# Side-chain replacements in a minibinder against ribosomal protein bL21

The target was the bacterial large ribosomal subunit protein bL21.

Target sequence: MKYAVIKTGGKQYKVKEGDVIEVDRLSEKGQKIVFDEVLLSVTDSTVKIGKPKIANGKVEAQLINNTRGEKIRVSKFKAKVRYRKTTGFRANLTKVKITKII

Starting binder sequence: GKKIFKVRADFDPDDVKANKDGSLALLLPQDPKGKGEKDAMIFATPLYDAKKDEVTLDFEIILADDNGNATPKTQTKTIPLKDLGKEIVLEVN

The two are predicted to dock like this:
């Protein structure tokens, strides 16, 4: 089996080719995205470990869309008026399909 | 020989709850006090169970052997969400 661990947006993700994942919003433009911070790459015959990243390691992906994530509930209460609305914040996310682990 | 790793899966709990696609990972620092395995890489992936308020952590432990080959090993621990960041002991044969 082939997988990699990438770092993007200050977070890390375990990915396989064909996966659809959501990461923190990317600023890149265009349909092809390349993640070059690859920390680990595992195949059936080889394990590559980054120090801190794998030299020339790349994970290619296809942009699906940029979305706002699910609302994060923040409840507010006013002392004299019952406040029922939930004020939400959405994380800005980029959805990608992993196409190739190099 | 048996190897002992002491780790902390210090995820942001909100990130764990939001991890719907299961891709979130965290590279864990090894024992900060002393000599850890120089060639070991340990990372965890979390799966949140909202009914129990628990997190199942799948640990991937990458050990180099004497020939420089890295061998992946896995372990799983389930903890309450509030215990994220507490020390976990992993024993690897």

All structures and changes in binding described here were predicted by computation, and none was confirmed by measurement.

## The strand 4 salt bridge and the binding loop

The first step put lysine in place of the binder's Glu60 and was predicted to destabilize the complex severely. Glu60, on strand 4, had formed a hydrogen bond with target Tyr3 and a salt bridge with target Lys14. The variant had no reliable bound pose, plausibly because it set one positive charge against another. The starting design remained the reference, the best design so far, on which each new variant was built.

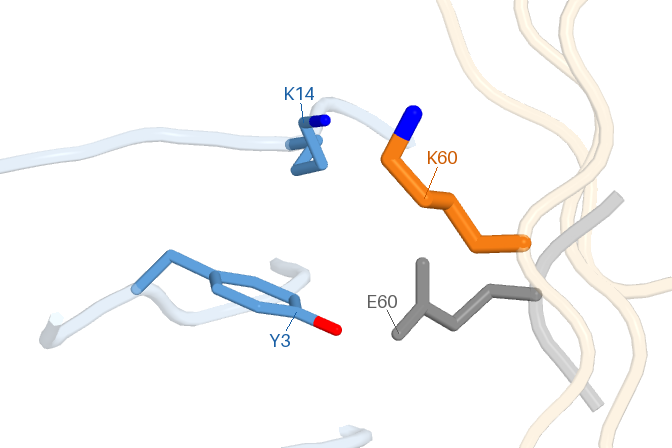
Lysine in place of Glu60 near target Tyr3 and Lys14, with the old side chain in gray, the new one in orange and target residues in blue. In every panel, a dashed line is a polar contact in that particular model; the description keeps to bonds found in a majority of the models.

Step 2 combined aspartate in place of Ser23, tyrosine in place of Met41 and threonine in place of Pro72. Against the reference, the variant lost on predicted affinity. In the binder's loop, Asp23 kept the backbone hydrogen bond to target Lys14 and the contact with target Ile21, but left target Tyr13 and lay near the like charge of target Asp19. The pose shifted, and binder Asp21 exchanged its hydrogen bond to the backbone of target Glu22 for proximity to that residue's charge. Binder residue 41 lost contact with target Leu40, while residue 72 had no lasting contact in either form. Repulsion at the loop was a possible cause, although no replacement was isolated.

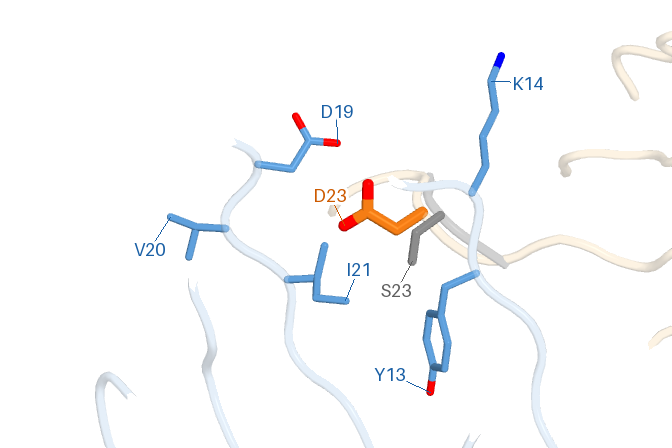
Aspartate in place of Ser23, with target Tyr13, Lys14, Asp19, Val20 and Ile21.

Step 3 introduced asparagine in place of Ser23, arginine in place of Glu60 and asparagine in place of Pro72. Relative to the reference, it was expected to bind far worse, and it could not be placed on the target with confidence. Arginine repeated the charge reversal opposite target Lys14 seen in step 1, though the asparagines may also have contributed.

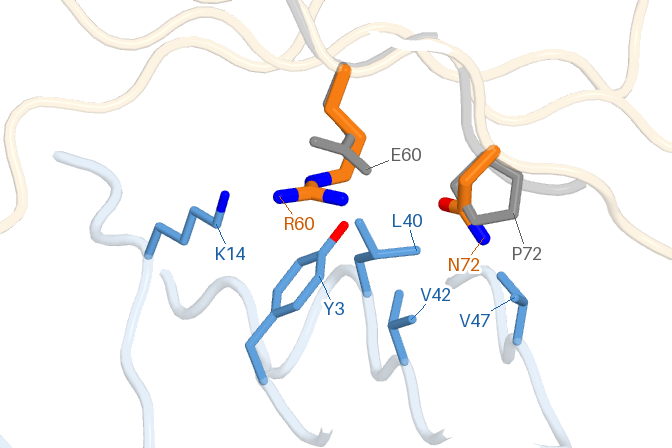
Arginine in place of Glu60 and asparagine in place of Pro72, overlaid on the reference pose with target Tyr3, Lys14, Leu40, Val42 and Val47.

In step 4, proline in place of Leu24 greatly destabilized the modelled complex. Leu24 had only grazed target Gln12 and Tyr13, but its neighbours Ser23 and Ala25 paired through their backbones with target Lys14 and Gln12. No dependable pose emerged. Proline restricts the backbone and may have distorted this pairing.

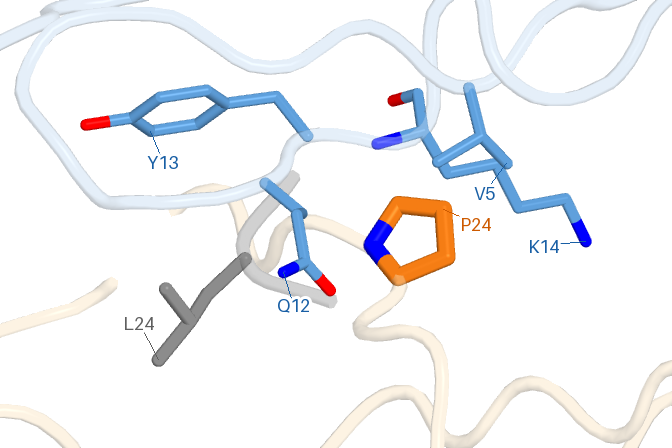
Proline in place of Leu24, overlaid on the reference pose with target Val5, Gln12, Tyr13 and Lys14.

## Strand 3 opposite target Ile49

Step 5 tested tyrosine in place of Met41 alone, and the variant won on predicted affinity, becoming the reference. Methionine had rested against target Leu40 and Ile49. Tyrosine kept only Ile49, while binder Ala25 gained contact with target Lys14. The broad ring may have suited this hydrophobic surface better than a flexible chain. The result also suggested that the loss in step 2 arose from Asp23 or Thr72.

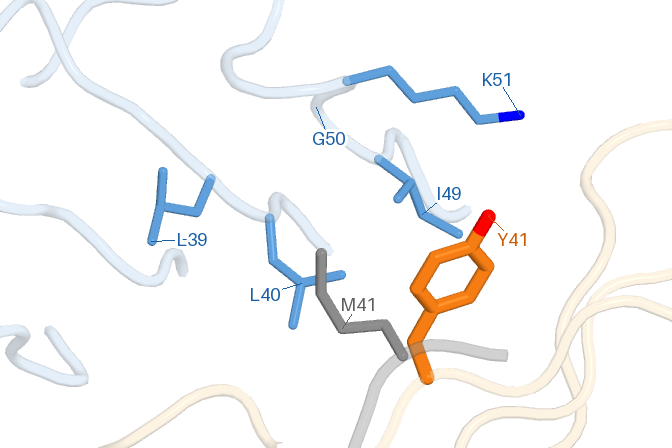
Tyrosine in place of Met41, with target Leu39, Leu40, Ile49, Gly50 and Lys51.

Step 6 placed methionine in place of Leu24, serine in place of Asp39 and glutamate in place of Tyr41. The variant was predicted to bind far worse than the reference, and its pose was uncertain. Binder Leu24 had made only glancing contacts and Asp39 no steady ones, so a carboxylate beside hydrophobic target Ile49 was the likeliest, though unproven, cause.

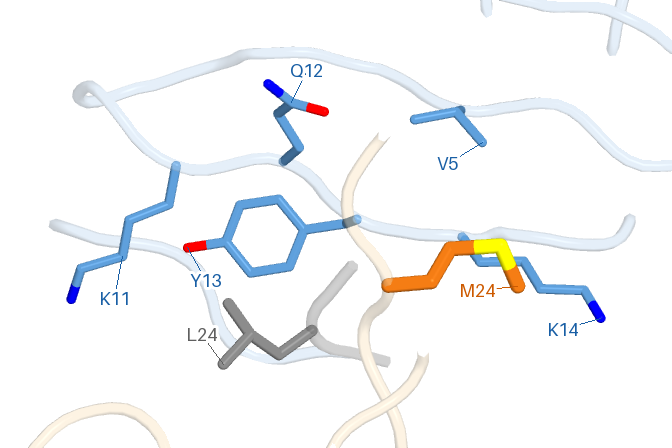
Methionine in place of Leu24, overlaid on the reference pose with target Val5 and Lys11 through Lys14.

## The binder's aspartates and their surroundings

In step 7, glutamate in place of Asp21 was computed to destabilize the complex sharply. This loop aspartate had lain against target Ile21 and hydrogen-bonded to the backbone of target Glu22. The variant gave no trustworthy pose despite its unchanged charge, suggesting that the site was sensitive to side-chain length.

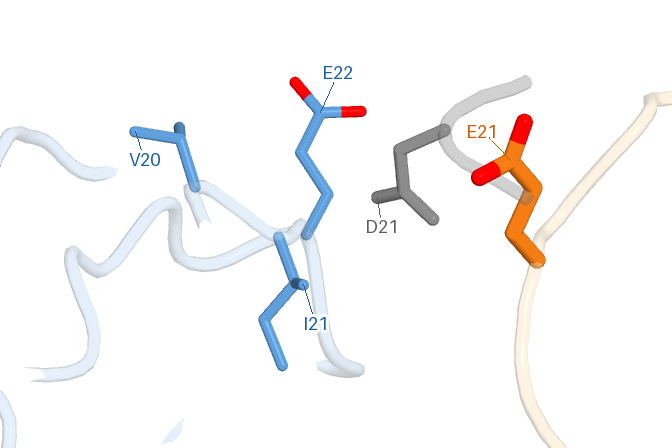
Glutamate in place of Asp21, overlaid on the reference pose with target Val20, Ile21 and Glu22.

With lysine in place of Asp15, the variant of step 8 lost heavily to the reference on predicted affinity. Asp15, on helix 1, had formed a salt bridge with target Lys11. No convincing pose was obtained, consistent with that attraction turning into repulsion.

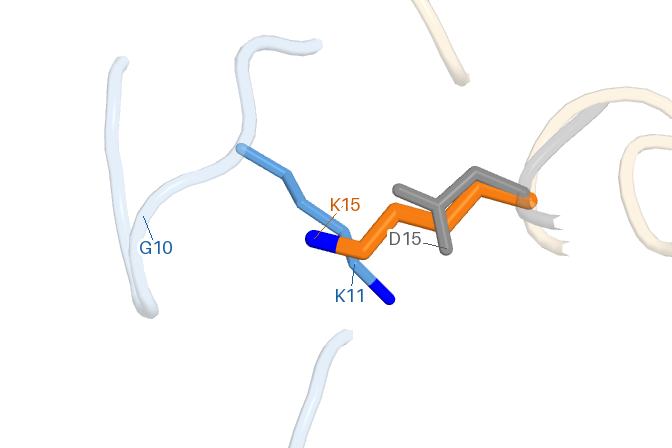
Lysine in place of Asp15, overlaid on the reference pose with target Gly10 and Lys11.

Step 9, arginine in place of Asp39, was expected to bind about as well as the reference and was not carried forward. Neither side chain at this strand 3 position engaged the target steadily, which probably explained why charge reversal was tolerated here.

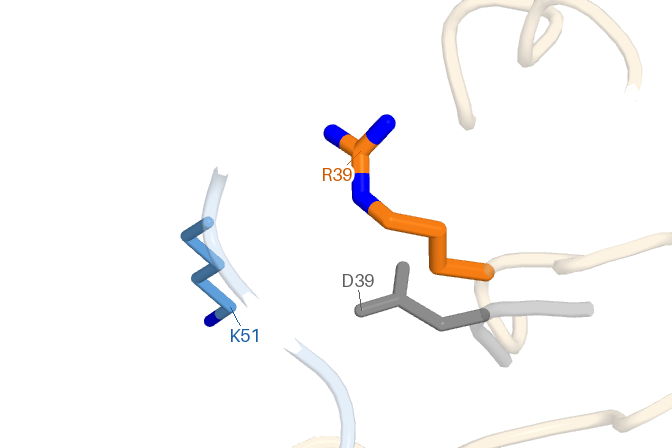
Arginine in place of Asp39, with target Lys51.

Step 10 combined proline in place of Asp15, tyrosine in place of Leu24 and lysine in place of Leu27. Together they severely destabilized the modelled complex, leaving no well-defined pose. Proline removed the partner of target Lys11 and could have disturbed the helix. The other replacements added bulk to the loop and charge at position 27, whose backbone had bonded to target Gln12. Their effects could not be separated.

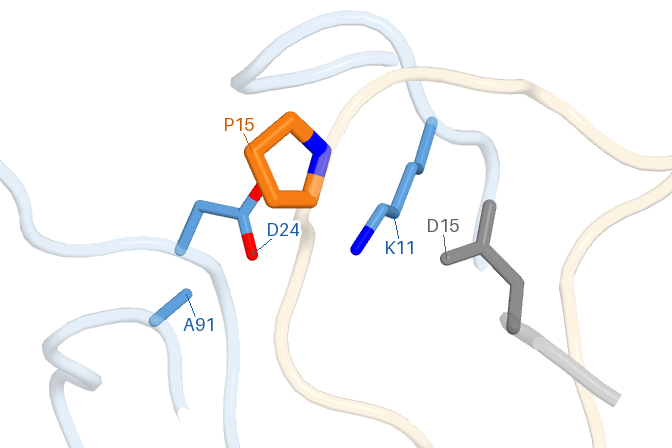
Proline in place of Asp15, overlaid on the reference pose with target Lys11, Asp24 and Ala91.

## The sheet facing target Tyr3 and Val5

Step 11 introduced asparagine in place of Ala25, alanine in place of Leu26 and glutamate in place of Phe43. Predicted binding was far worse than for the reference, and the pose was unresolved. Phe43, on strand 3, had sat among target Tyr3, Val5, Lys14 and Leu40. Burying a charge in this largely nonpolar patch may have been costly, as may enlarging binder Ala25 beside target Tyr13.

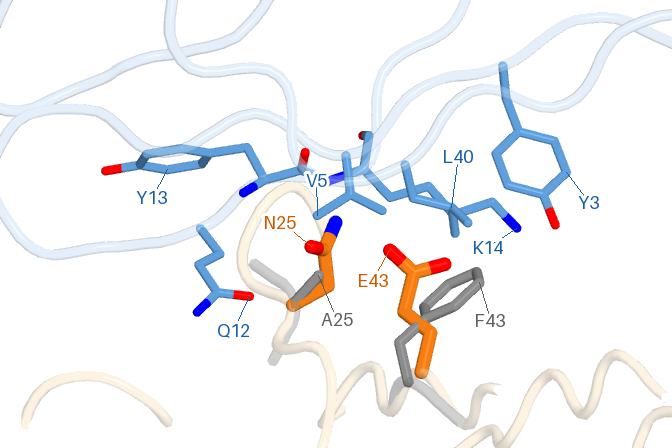
Glutamate in place of Phe43 and asparagine in place of Ala25, overlaid on the reference pose with target Tyr3, Val5, Gln12, Tyr13, Lys14 and Leu40.

In step 12, valine in place of Phe43 was predicted to stabilize the complex, and this variant became the reference. Of the ring's partners, valine retained only target Val5, but binder Leu27 now reached target Leu39 and Leu40. A compact, β-branched residue suits a strand and may have let the neighbouring surfaces settle together.

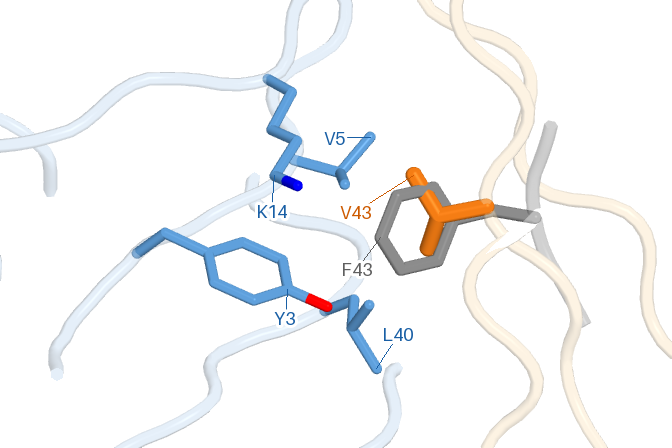
Valine in place of Phe43, with target Tyr3, Val5, Lys14 and Leu40.

Step 13 brought glycine in place of Ala18, aspartate in place of Glu60 and isoleucine in place of Ala64. The variant beat the reference on predicted affinity, and all three replacements were carried forward. Asp60 preserved the salt bridge with target Lys14 and the packing against target Tyr3, but not the hydrogen bond to Tyr3. Binder positions 18 and 64 had no persistent target contact before or after, and binder Ala70 lost a backbone hydrogen bond with target Ser45. The contacts did not explain the gain, and no single replacement could be credited.

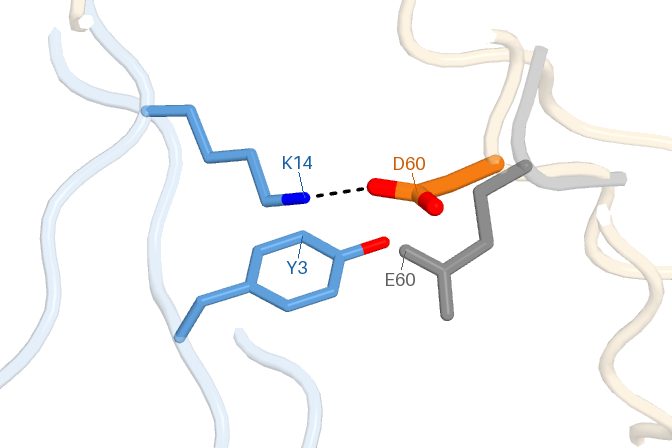
Aspartate in place of Glu60, with target Tyr3 and Lys14.

## Around the target strand from Lys11 to Lys14

With leucine in place of Ala25, the variant of step 14 fell far behind the reference on computed affinity. Leucine kept the backbone bond to target Gln12 and added packing against target Val5 and Gln12. However, binder Leu27 parted from target Leu40, and binder Thr45 from target Lys14. The larger side chain apparently acted as a wedge, gaining contacts at the expense of others.

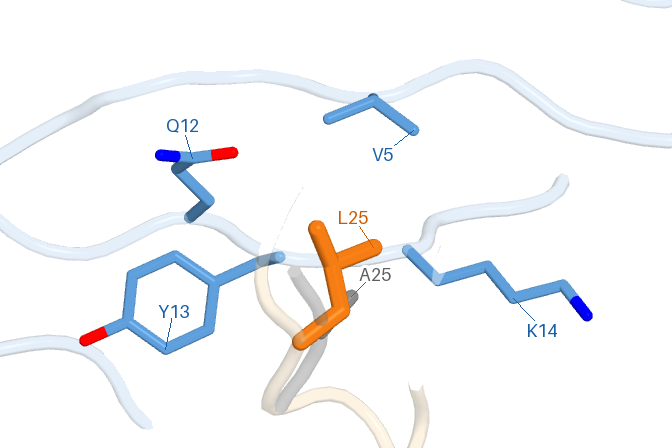
Leucine in place of Ala25, with target Val5, Gln12, Tyr13 and Lys14.

Step 15, tyrosine in place of Leu26, was expected to bind worse than the reference. Both residues at this strand 2 position merely brushed target Gln12, so the contacts offered no explanation.

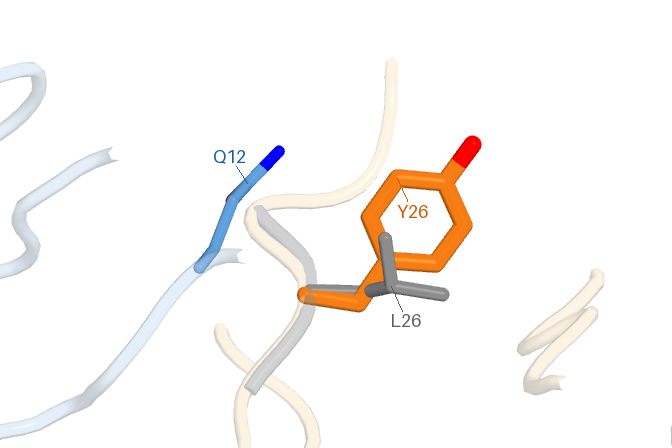
Tyrosine in place of Leu26, with target Gln12.

In step 16, methionine in place of Val43 destabilized the modelled complex. Methionine kept target Val5 and reached target Tyr3 and Lys14, as phenylalanine had. Both larger residues thus touched more of the target yet ranked below valine, suggesting that compact fit mattered more here than reach.

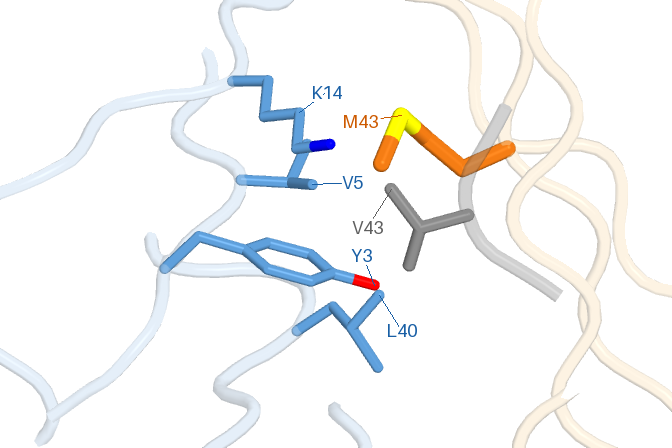
Methionine in place of Val43, with target Tyr3, Val5, Lys14 and Leu40.

Step 17, glutamate in place of Asp15, roughly tied with the reference on predicted affinity and was not retained. Either acid lay against target Lys11 and formed the salt bridge. Unlike binder position 21, this site appeared to need the charge without a particular length.

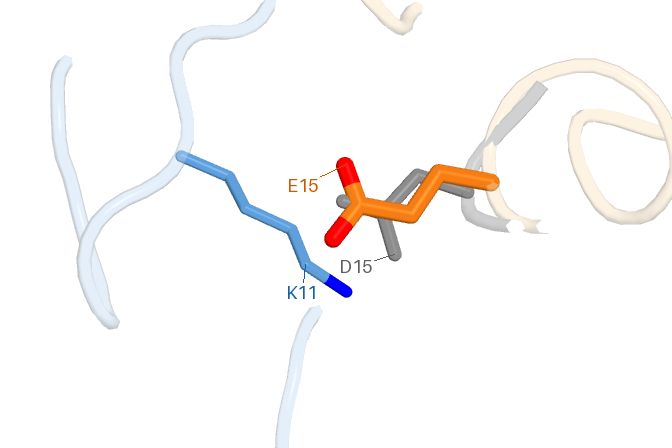
Glutamate in place of Asp15, with target Lys11.

Step 18 combined phenylalanine in place of Asp21, glutamate in place of Ser23 and glycine in place of Ala25. Relative to the reference, the variant was predicted to bind worse. Phe21 lay against target Ile21, Glu22 and Lys95 but lacked the hydrogen bond to the Glu22 backbone. Glu23 kept the serine's contacts, while Gly25 added a backbone bond to target Tyr13 and gave up the alanine's packing. Elsewhere, binder Lys20 formed a salt bridge with target Glu22, binder Leu24 and Leu26 met target Tyr13 and Gln12 respectively, and binder Thr45 left target Lys14. The new contacts seemingly failed to offset those lost, though no one replacement could be blamed.

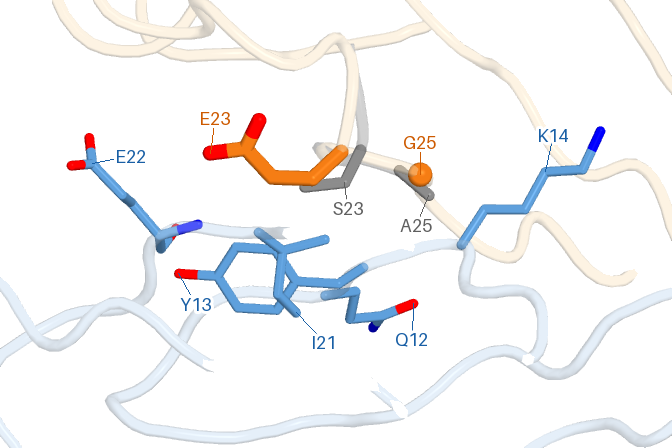
Glutamate in place of Ser23 and glycine in place of Ala25, with target Gln12, Tyr13, Lys14, Ile21 and Glu22.

## The interface as a whole

The best design was that of step 13, which differed from the start by Gly18, Tyr41, Val43, Asp60 and Ile64. It was predicted to bind far better than the starting design, and its interface was modelled with confidence.

Final binder sequence: GKKIFKVRADFDPDDVKGNKDGSLALLLPQDPKGKGEKDAYIVATPLYDAKKDEVTLDFDIILIDDNGNATPKTQTKTIPLKDLGKEIVLEVN

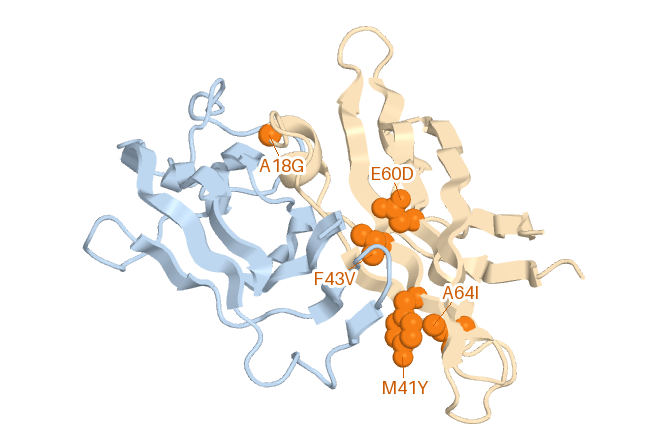
The whole final complex, with the target in pale blue, the binder in pale orange and side chains that differ from the start as orange spheres.

The predictions favored a binder that paired its backbone with target Gln12 and Lys14 and supplied acids to the lysines of that strand. Either aspartate or glutamate served at binder position 15, opposite target Lys11, and at position 60, opposite target Lys14. In the binder's loop, the preferred residues were the short Asp21 against the backbone of target Glu22, together with the small Ser23 and Ala25.

On the hydrophobic face, the favored arrangement set binder Tyr41 against target Ile49 and a compact binder Val43 against target Val5. Binder Leu27, Ile62 and Ala70 covered the patch formed by target Leu39, Leu40 and Val47.

The predictions disfavored positive charge at binder positions 15 and 60, glutamate at 21, proline at 24, leucine at 25, tyrosine at 26 and large side chains at 43. Acids at 23, 41 and 43 were also suspect, although they were seen only alongside other replacements. Overall, complementary charge and close fit counted for more in predicted binding than the extent of any one side chain's contacts.